Side-chain swaps in a minibinder against thiosulfate sulfurtransferase

A tryptophan offers the broadest side chain at this site on thiosulfate sulfurtransferase from Actinomycetota, among leucines, methionines and a scattering of polar and charged residues. All structures and outcomes here are computed rather than measured, so any statement about binding is a prediction from a modeled interface.

Target sequence: MVERPCASSGVRDRNRTRAQLMTDIDLTELTERRDELVVLDVRALWEFDGSYGNDCCRRQGHIPGAIHFDVQELLTMGEVEVRERLGLPEGTEVVAYCHSGSRSQMATQALRALGFNARNYRGSWHEYAASDLPLEI

Starting minibinder, 91 residues: RISILFLLFKNGLVSLEDVSDVLGDYSESRPKKEAIENSFEFFESLMSYGVDLKKKGEMDEEIKDKFKDILKYMPEDYPDLRKEIIEKVIN

The predicted pose of the binder on its target:
């Protein structure tokens, strides 16, 4: 199967701002604090359930316990609908991730505008799948 | 009824480049119906923003290219609005 760079990650990741650095979370903190965090997978459903994913990743699925919320749905919904879909109190610490950190950067900004303590796991599935950590389908 | 994407854009939290990337990255996998239902008000607001940039003399060729990229994802259901954006913002 063809190796292919995750093109969107390469373009956006090299231009992180100071605000993005302050809201990013790395794999070490994510795994150490997993039980304290709500983790939101903002990829397409087929990425989340592992039925199809980028060929650059050995494993397909999602971070255990992650809630699925496709970023296109999130961004095109209104505030009330998003809050009802999530069912989370304001101020909840939410970690968003996608494949390469680009989609989840936008989701993080959206969630912060809604009052959540949202952070971006920038390494995302590309990094997580390369580890030995558990996954779900 | 205002989409979160528009709110982020209106409040300066995302750029035109960010909007173009979001729409471009997911266009093939997105249900067109949801995009259509939420996009008219977005494109109407985008036009107002572009008109303001032109009035202020802040429209340059790079910004025009971003508007052109975004217009590629505009539903065909709004031909009058598309024409208006082209005439008032692009040209």
């Amino acid at each position: 199967m063809v190796e292919r760079p995750c093109a969107s990650s390469g373009v956006r990741d090299r231009n992180r701002t100071r605000a993005q650095l302050m809201t990013d979370i790395d794999l070490t903190e994510l795994t150490e604090r997993r039980d304290e965090l709500v983790v939101l997978d903002v990829r397409a459903l087929w990425e989340f359930d592992g039925s199809y994913g980028n060929d650059c990743c050995r494993r397909q699925g999602h971070i255990p316990g992650a809630i699925h919320f496709d970023v296109q749905e999130l961004l095109t919904m209104g505030e009330v609908e998003v809050r009802e879909r999530l069912g989370l109190p304001e101020g909840t610490e939410v970690v968003a991730y996608c494949h390469s950190g680009s989609r989840s950067q936008m989701a993080t900004q959206a969630l912060r505008a809604l009052g959540f303590n949202a952070r971006n796991y920038r390494g995302s599935w590309h990094e997580y799948a390369a580890s030995d950590l558990p996954l779900e389908i | 009824r205002i989409s979160i994407l528009f709110l982020l854009f209106k409040n300066g939290l995302v750029s035109l480049e960010d909007v173009s990337d979001v729409l471009g990255d997911y266009s093939e996998s997105r249900p067109k119906k949801e995009a259509i239902e939420n996009s008219f008000e977005f494109f109407e607001s985008l036009m107002s923003y572009g008109v303001d940039l032109k009035k202020k003399g802040e429209m340059d060729e790079e910004i025009k290219d971003k508007f052109k990229d975004i217009l590629k994802y505009m539903p065909e259901d709004y031909p009058d609005l598309r024409k208006e954006i082209i005439e008032k913002v692009i040209n």

Each candidate is made from the parent sequence, meaning the best design so far, and all swaps are in the binder.

I4→H, in the first helix, underperforms the starting design in silico. A polar ring replaces a branched hydrocarbon, but neither design has a reliable placement on the target, so contacts cannot explain the result.

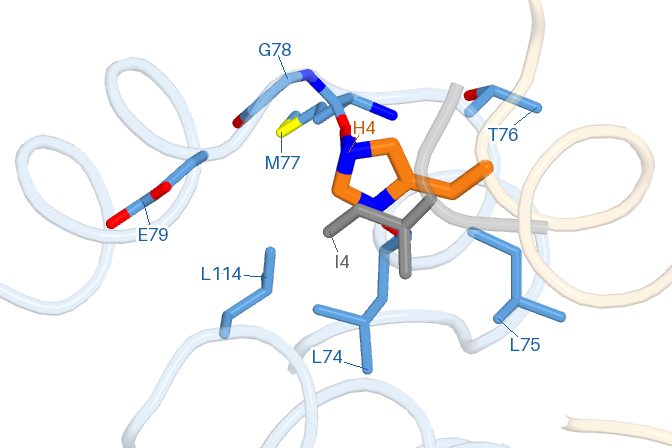
I4→H near target L75, M77 and L114, with the old side chain gray, the new one orange and target residues blue. Here and below, any dashes link polar atoms that lie close in one sampled model; the text follows the consensus of the predictions, so the two can differ.

S3→Y/I4→F/Y26→E also underperforms. It puts aromatic rings in the opening loop and first helix and an acid in the second helix. The binding mode remains uncertain, and no single swap can be blamed.

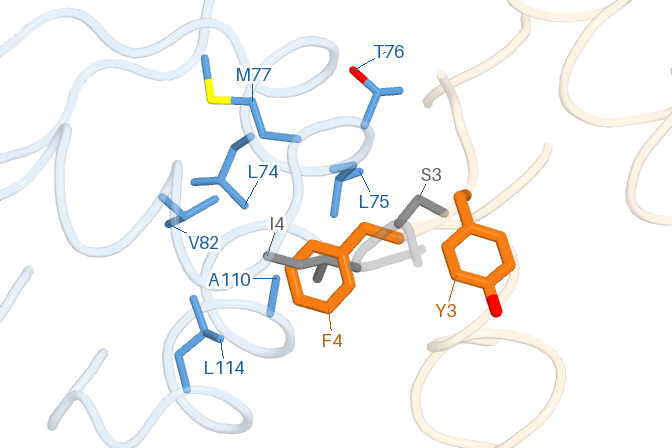
S3→Y/I4→F near target L75, T76, A110 and L114.

E17→D/Y26→F/E28→K, all in the second helix, outperforms the start in silico and becomes the parent sequence. The binder now takes a credible pose, with F26 against target Q72, L75 and T76. Losing the tyrosine hydroxyl may suit this partly nonpolar patch. Binder D17 and K28 make no lasting contact, though their contribution cannot be excluded.

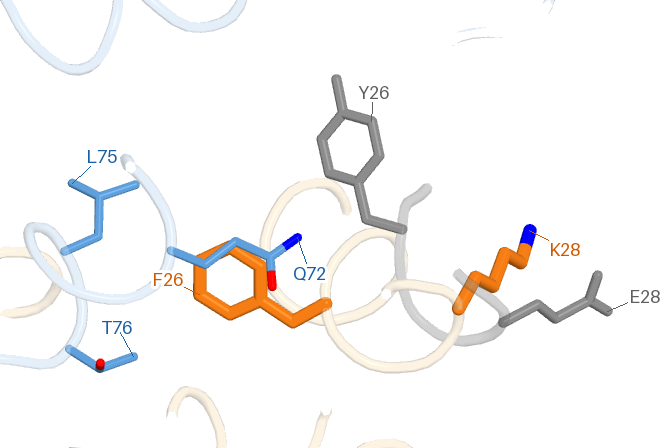
Y26→F/E28→K with target Q72, L75 and T76, the old binder overlaid on the new pose.

L8→F/S29→R underperforms by a wide margin. In the parent sequence, first-helix L8 rests on target A110 and second-helix S29 hydrogen-bonds to target Q72. With both side chains enlarged, the binder has no dependable pose, possibly through crowding at either position.

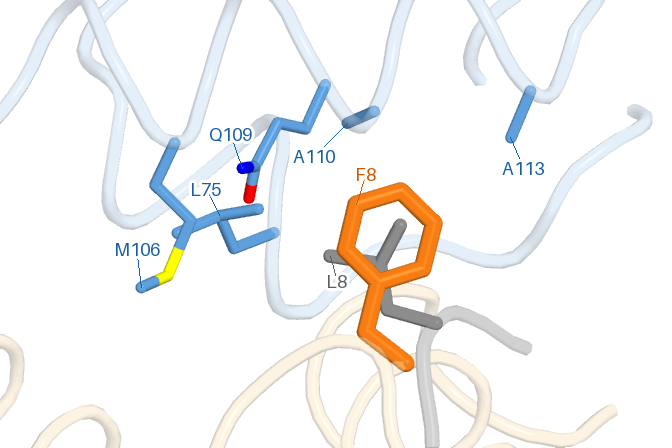
L8→F near target M106, A110 and A113.

S45→I, in the third helix, greatly outperforms the parent sequence in silico and is carried forward. The serine has no consistent partner, whereas isoleucine lies against target T76, plausibly covering its methyl group. The binder also shifts: its V22 and F26 meet target R103, and its D25 forms a salt bridge with that arginine. These gains appear to outweigh the lost contacts of binder S29 with target Q72 and binder N38 with target T76.

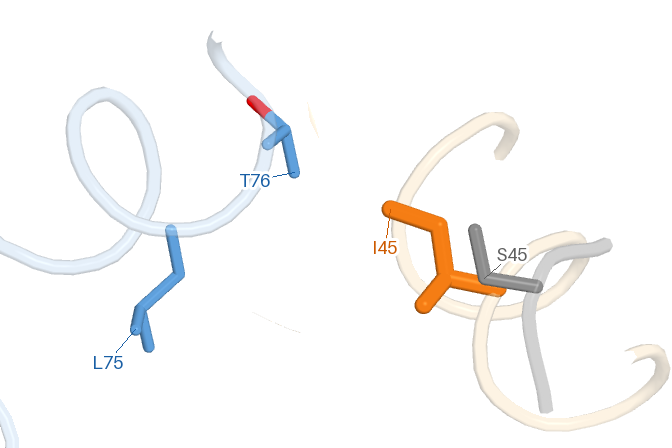
S45→I beside target L75 and T76, the old binder overlaid on the new pose.

V22→G/R30→K underperforms heavily. Beforehand, second-helix V22 touches target R103 and M106, and loop residue R30 leans on target W46. Afterward the binder cannot be placed with confidence, and this candidate does not separate the two effects.

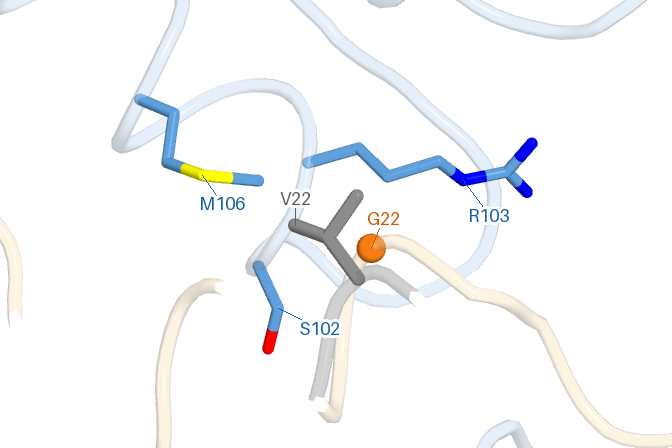
V22→G near target S102, R103 and M106.

A pair of loop swaps, V14→I/R30→K, likewise underperforms greatly. Binder position 14 stays on target M106, but K30 trades the arginine's contact with target W46 for a backbone hydrogen bond to target Y52. The binder moves, gaining contacts with target V82, M106 and Q72 while its V22, D25 and F26 all leave target R103. Losing the salt bridge and nearby packing may be the main cost.

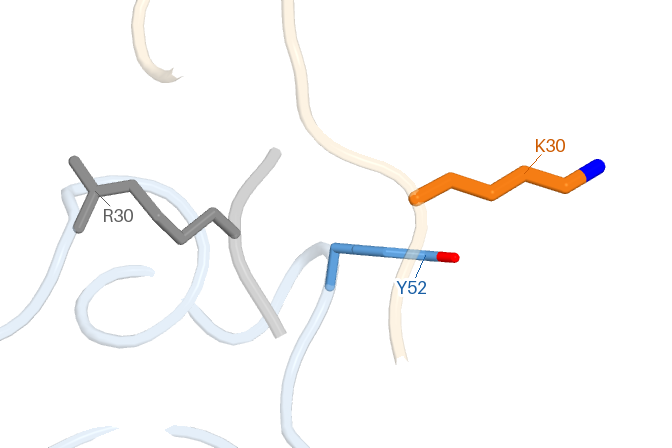
R30→K with target Y52, the old binder overlaid on the new pose.

I4→L/V14→I/D77→E strongly underperforms in silico. Leucine at binder position 4 keeps the backbone hydrogen bonds to target L75 and M77, but exchanges packing against target G78 and E79 for L74. Binder I14 still meets target M106, binder F42 gains target Q72, and the binder's loop position 77 stays out of steady contact. These modest changes do not clearly explain so large a drop.

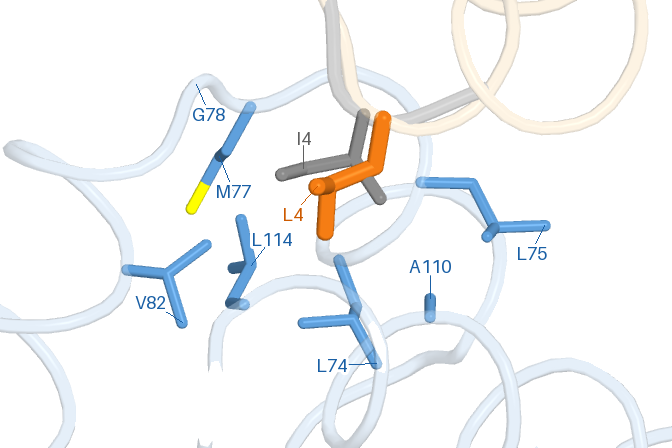
I4→L among target L74, L75, M77 and L114.

On its own, V14→I underperforms by a large margin too. Contact with target M106 persists, but the pose shifts. Despite new contacts with target V82, S102 and M106, binder I4 loses target E79, and binder V22 and D25 lose target R103. One extra carbon seems enough to displace the binder and break its salt bridge.

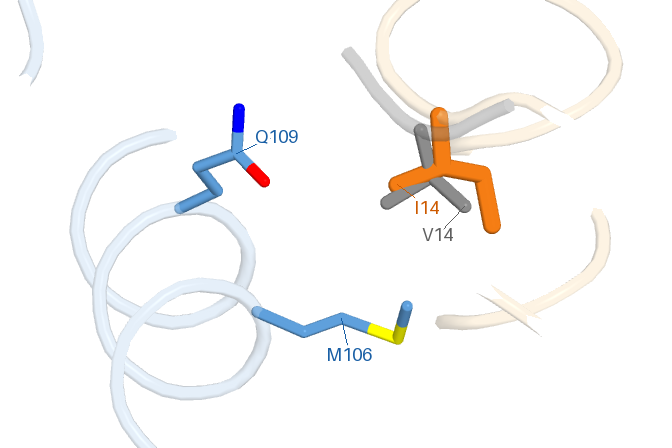
V14→I beside target M106 and Q109.

The candidate R30→K/E41→K underperforms the parent sequence. Third-helix position 41 touches target T76 with either charge, while K30 lets go of target W46. In the shifted pose, binder D21 forms a salt bridge with target R12, which apparently fails to compensate as target R103 loses its salt bridge to binder D25 and its packing with binder F26.

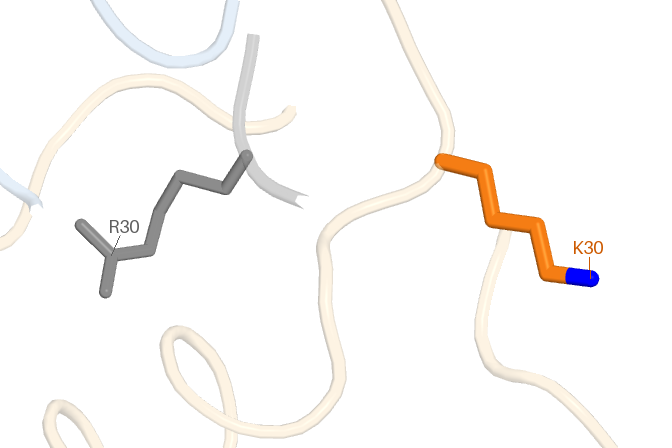
R30→K, the old binder overlaid on the new pose, with no target residue close enough to draw.

With I4→L/A35→V, the binder underperforms severely in silico. The original I4 sits among target L75, A110 and L114, and loop residue A35 only grazes target Q72. No trustworthy pose remains after the swaps, and either altered branching or added bulk could be responsible.

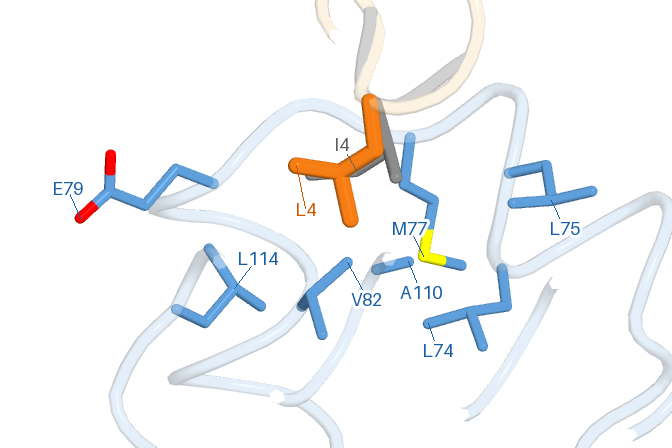
I4→L near target L75, V82, A110 and L114.

R30→K alone greatly underperforms. The charge is conserved, yet packing on target W46 disappears and binder F26 leaves target R103, although contacts form with target M106 and L75. In this background, arginine's flat guanidinium group may suit the tryptophan ring better than lysine's amine does.

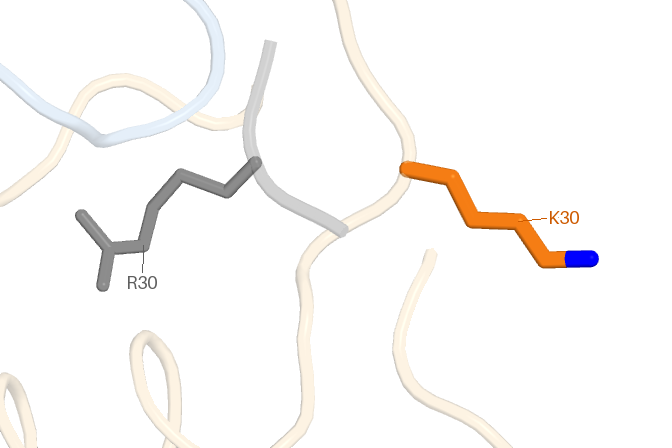
R30→K, with no target residue close enough to draw.

L8→S/V19→F underperforms sharply. Binder L8 had covered target A110, with second-helix V19 just brushing target M106, and the candidate has no well-defined pose. A small polar serine probably gives up useful nonpolar packing, though the bulky phenylalanine may also interfere.

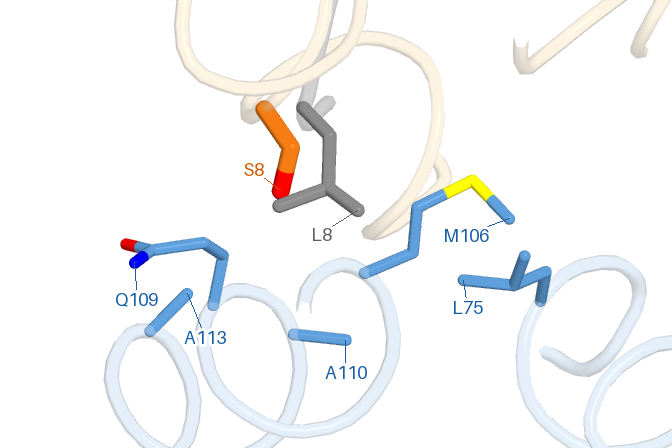
L8→S near target L75, M106 and A110.

R30→K/I36→T outperforms the parent sequence in silico and replaces it. Loop position 36, formerly without a stable contact, now sets threonine against target W46. Binder K30 also reaches that ring, and binder F42 gains target Q72. Since R30→K alone is harmful, the threonine appears to make the difference, perhaps by letting the loop settle around the tryptophan. Its effect alongside R30 is untested.

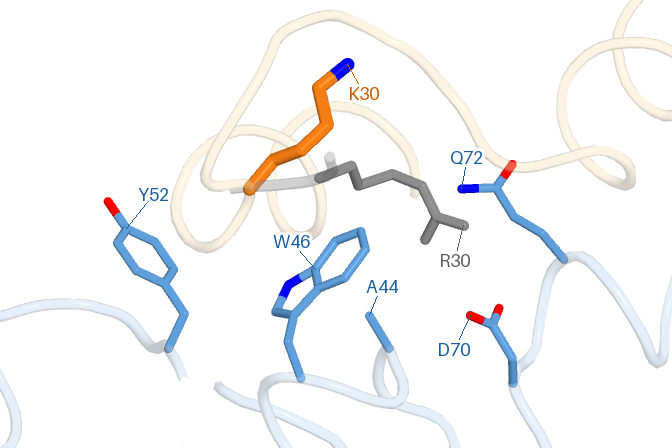
R30→K near target W46, Y52 and Q72.

I2→P/V22→G outperforms this new parent sequence, and both swaps are kept. In the opening loop, I2 skims target M77 and G78, and proline skims only G78. Glycine gives up valine's packing on target R103 and M106, and binder D25 loses its packing on R103. In exchange, binder D18 meets target M106 and binder T36 hydrogen-bonds to target Q72. These contacts may explain the gain, but neither swap is isolated, and the earlier V22→G/R30→K result suggests that glycine's effect depends on context.

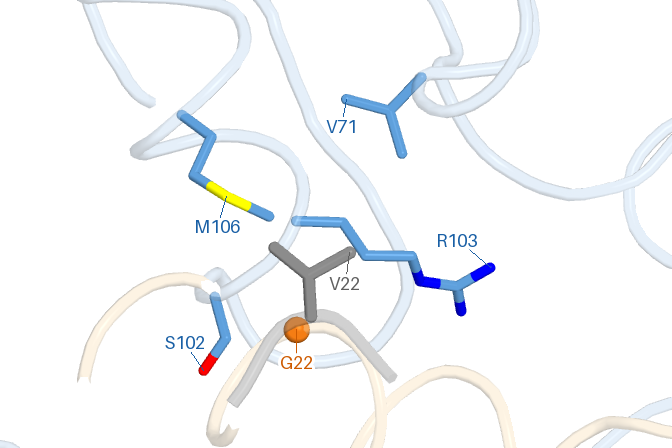
V22→G beside target V71, S102, R103 and M106.

L13→M/D18→N/E41→D roughly matches the parent sequence in silico and is not adopted. Methionine turns the loop's glancing contact with target Q109 and A113 into fuller packing, without evident net benefit. Binder positions 18 and 41 keep their respective partners, target M106 and T76.

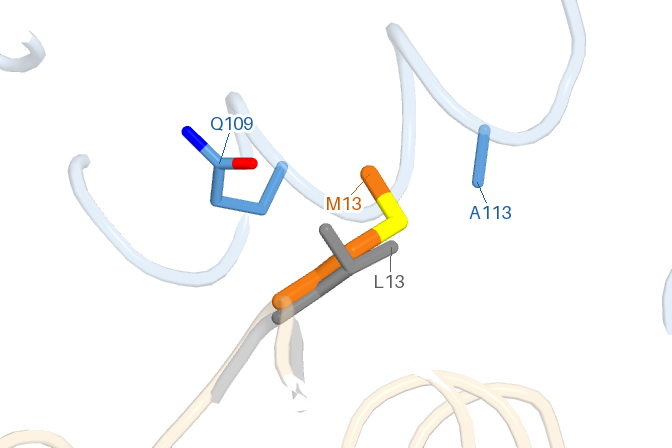
L13→M beside target Q109 and A113.

L8→R underperforms drastically in silico. Leucine's contact with target A110 gives way to an unresolved binding mode. A long, charged side chain is probably a poor fit for a spot that seems to call for a medium-sized hydrocarbon.

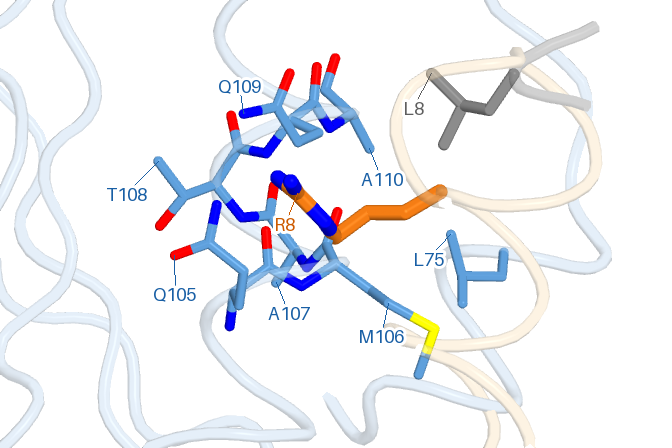
L8→R near target L75, M106 and A110, the variant overlaid on the earlier design's pose.

The best design overall carries I2→P/E17→D/V22→G/Y26→F/E28→K/R30→K/I36→T/S45→I. It far outperforms the start in silico and has a confidently predicted interface.

Final sequence: RPSILFLLFKNGLVSLDDVSDGLGDFSKSKPKKEATENSFEFFEILMSYGVDLKKKGEMDEEIKDKFKDILKYMPEDYPDLRKEIIEKVIN

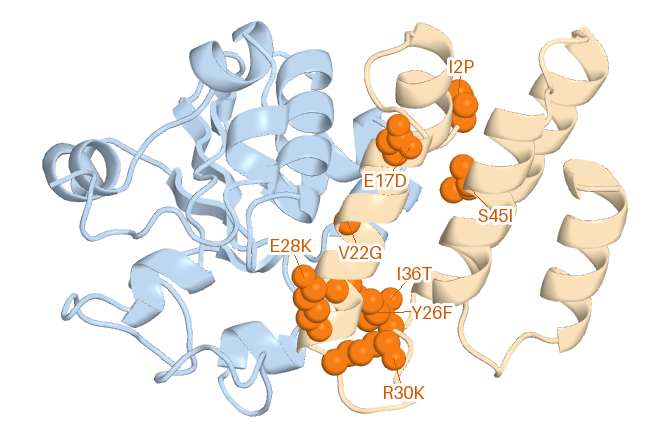
The final complex, with the target pale blue, the binder pale orange and side chains that differ from the start as orange spheres.

The predictions favor a binder that covers the target's nonpolar patches with closely fitted side chains. Binder I4 packs against target V82, A110 and L114, while the backbone of I4 and L5 hydrogen-bonds to the target backbone at L75 and, for I4, M77. Leucine at binder position 8 suits target A110, and valine at 14 suits target M106. Isoleucine at 45, on target T76, gives the clearest single gain. Binder F26 spans target W46 and R103, and binder F42 covers target Q72, L75 and T76.

Around this packing, the models favor an acid at binder position 25 to pair with target R103, small hydroxyl side chains at 36 and 39 to hydrogen-bond with target Q72, and a loop whose K30, P31 and E34 lie against target W46. They disfavor isoleucine at binder position 14, arginine at 8, and lysine at 30 without threonine at 36. Every other candidate altering I4 or L8 also underperforms, though mostly with additional swaps. Even conservative swaps deserve caution when they are predicted to pull the binder away from target W46 or R103.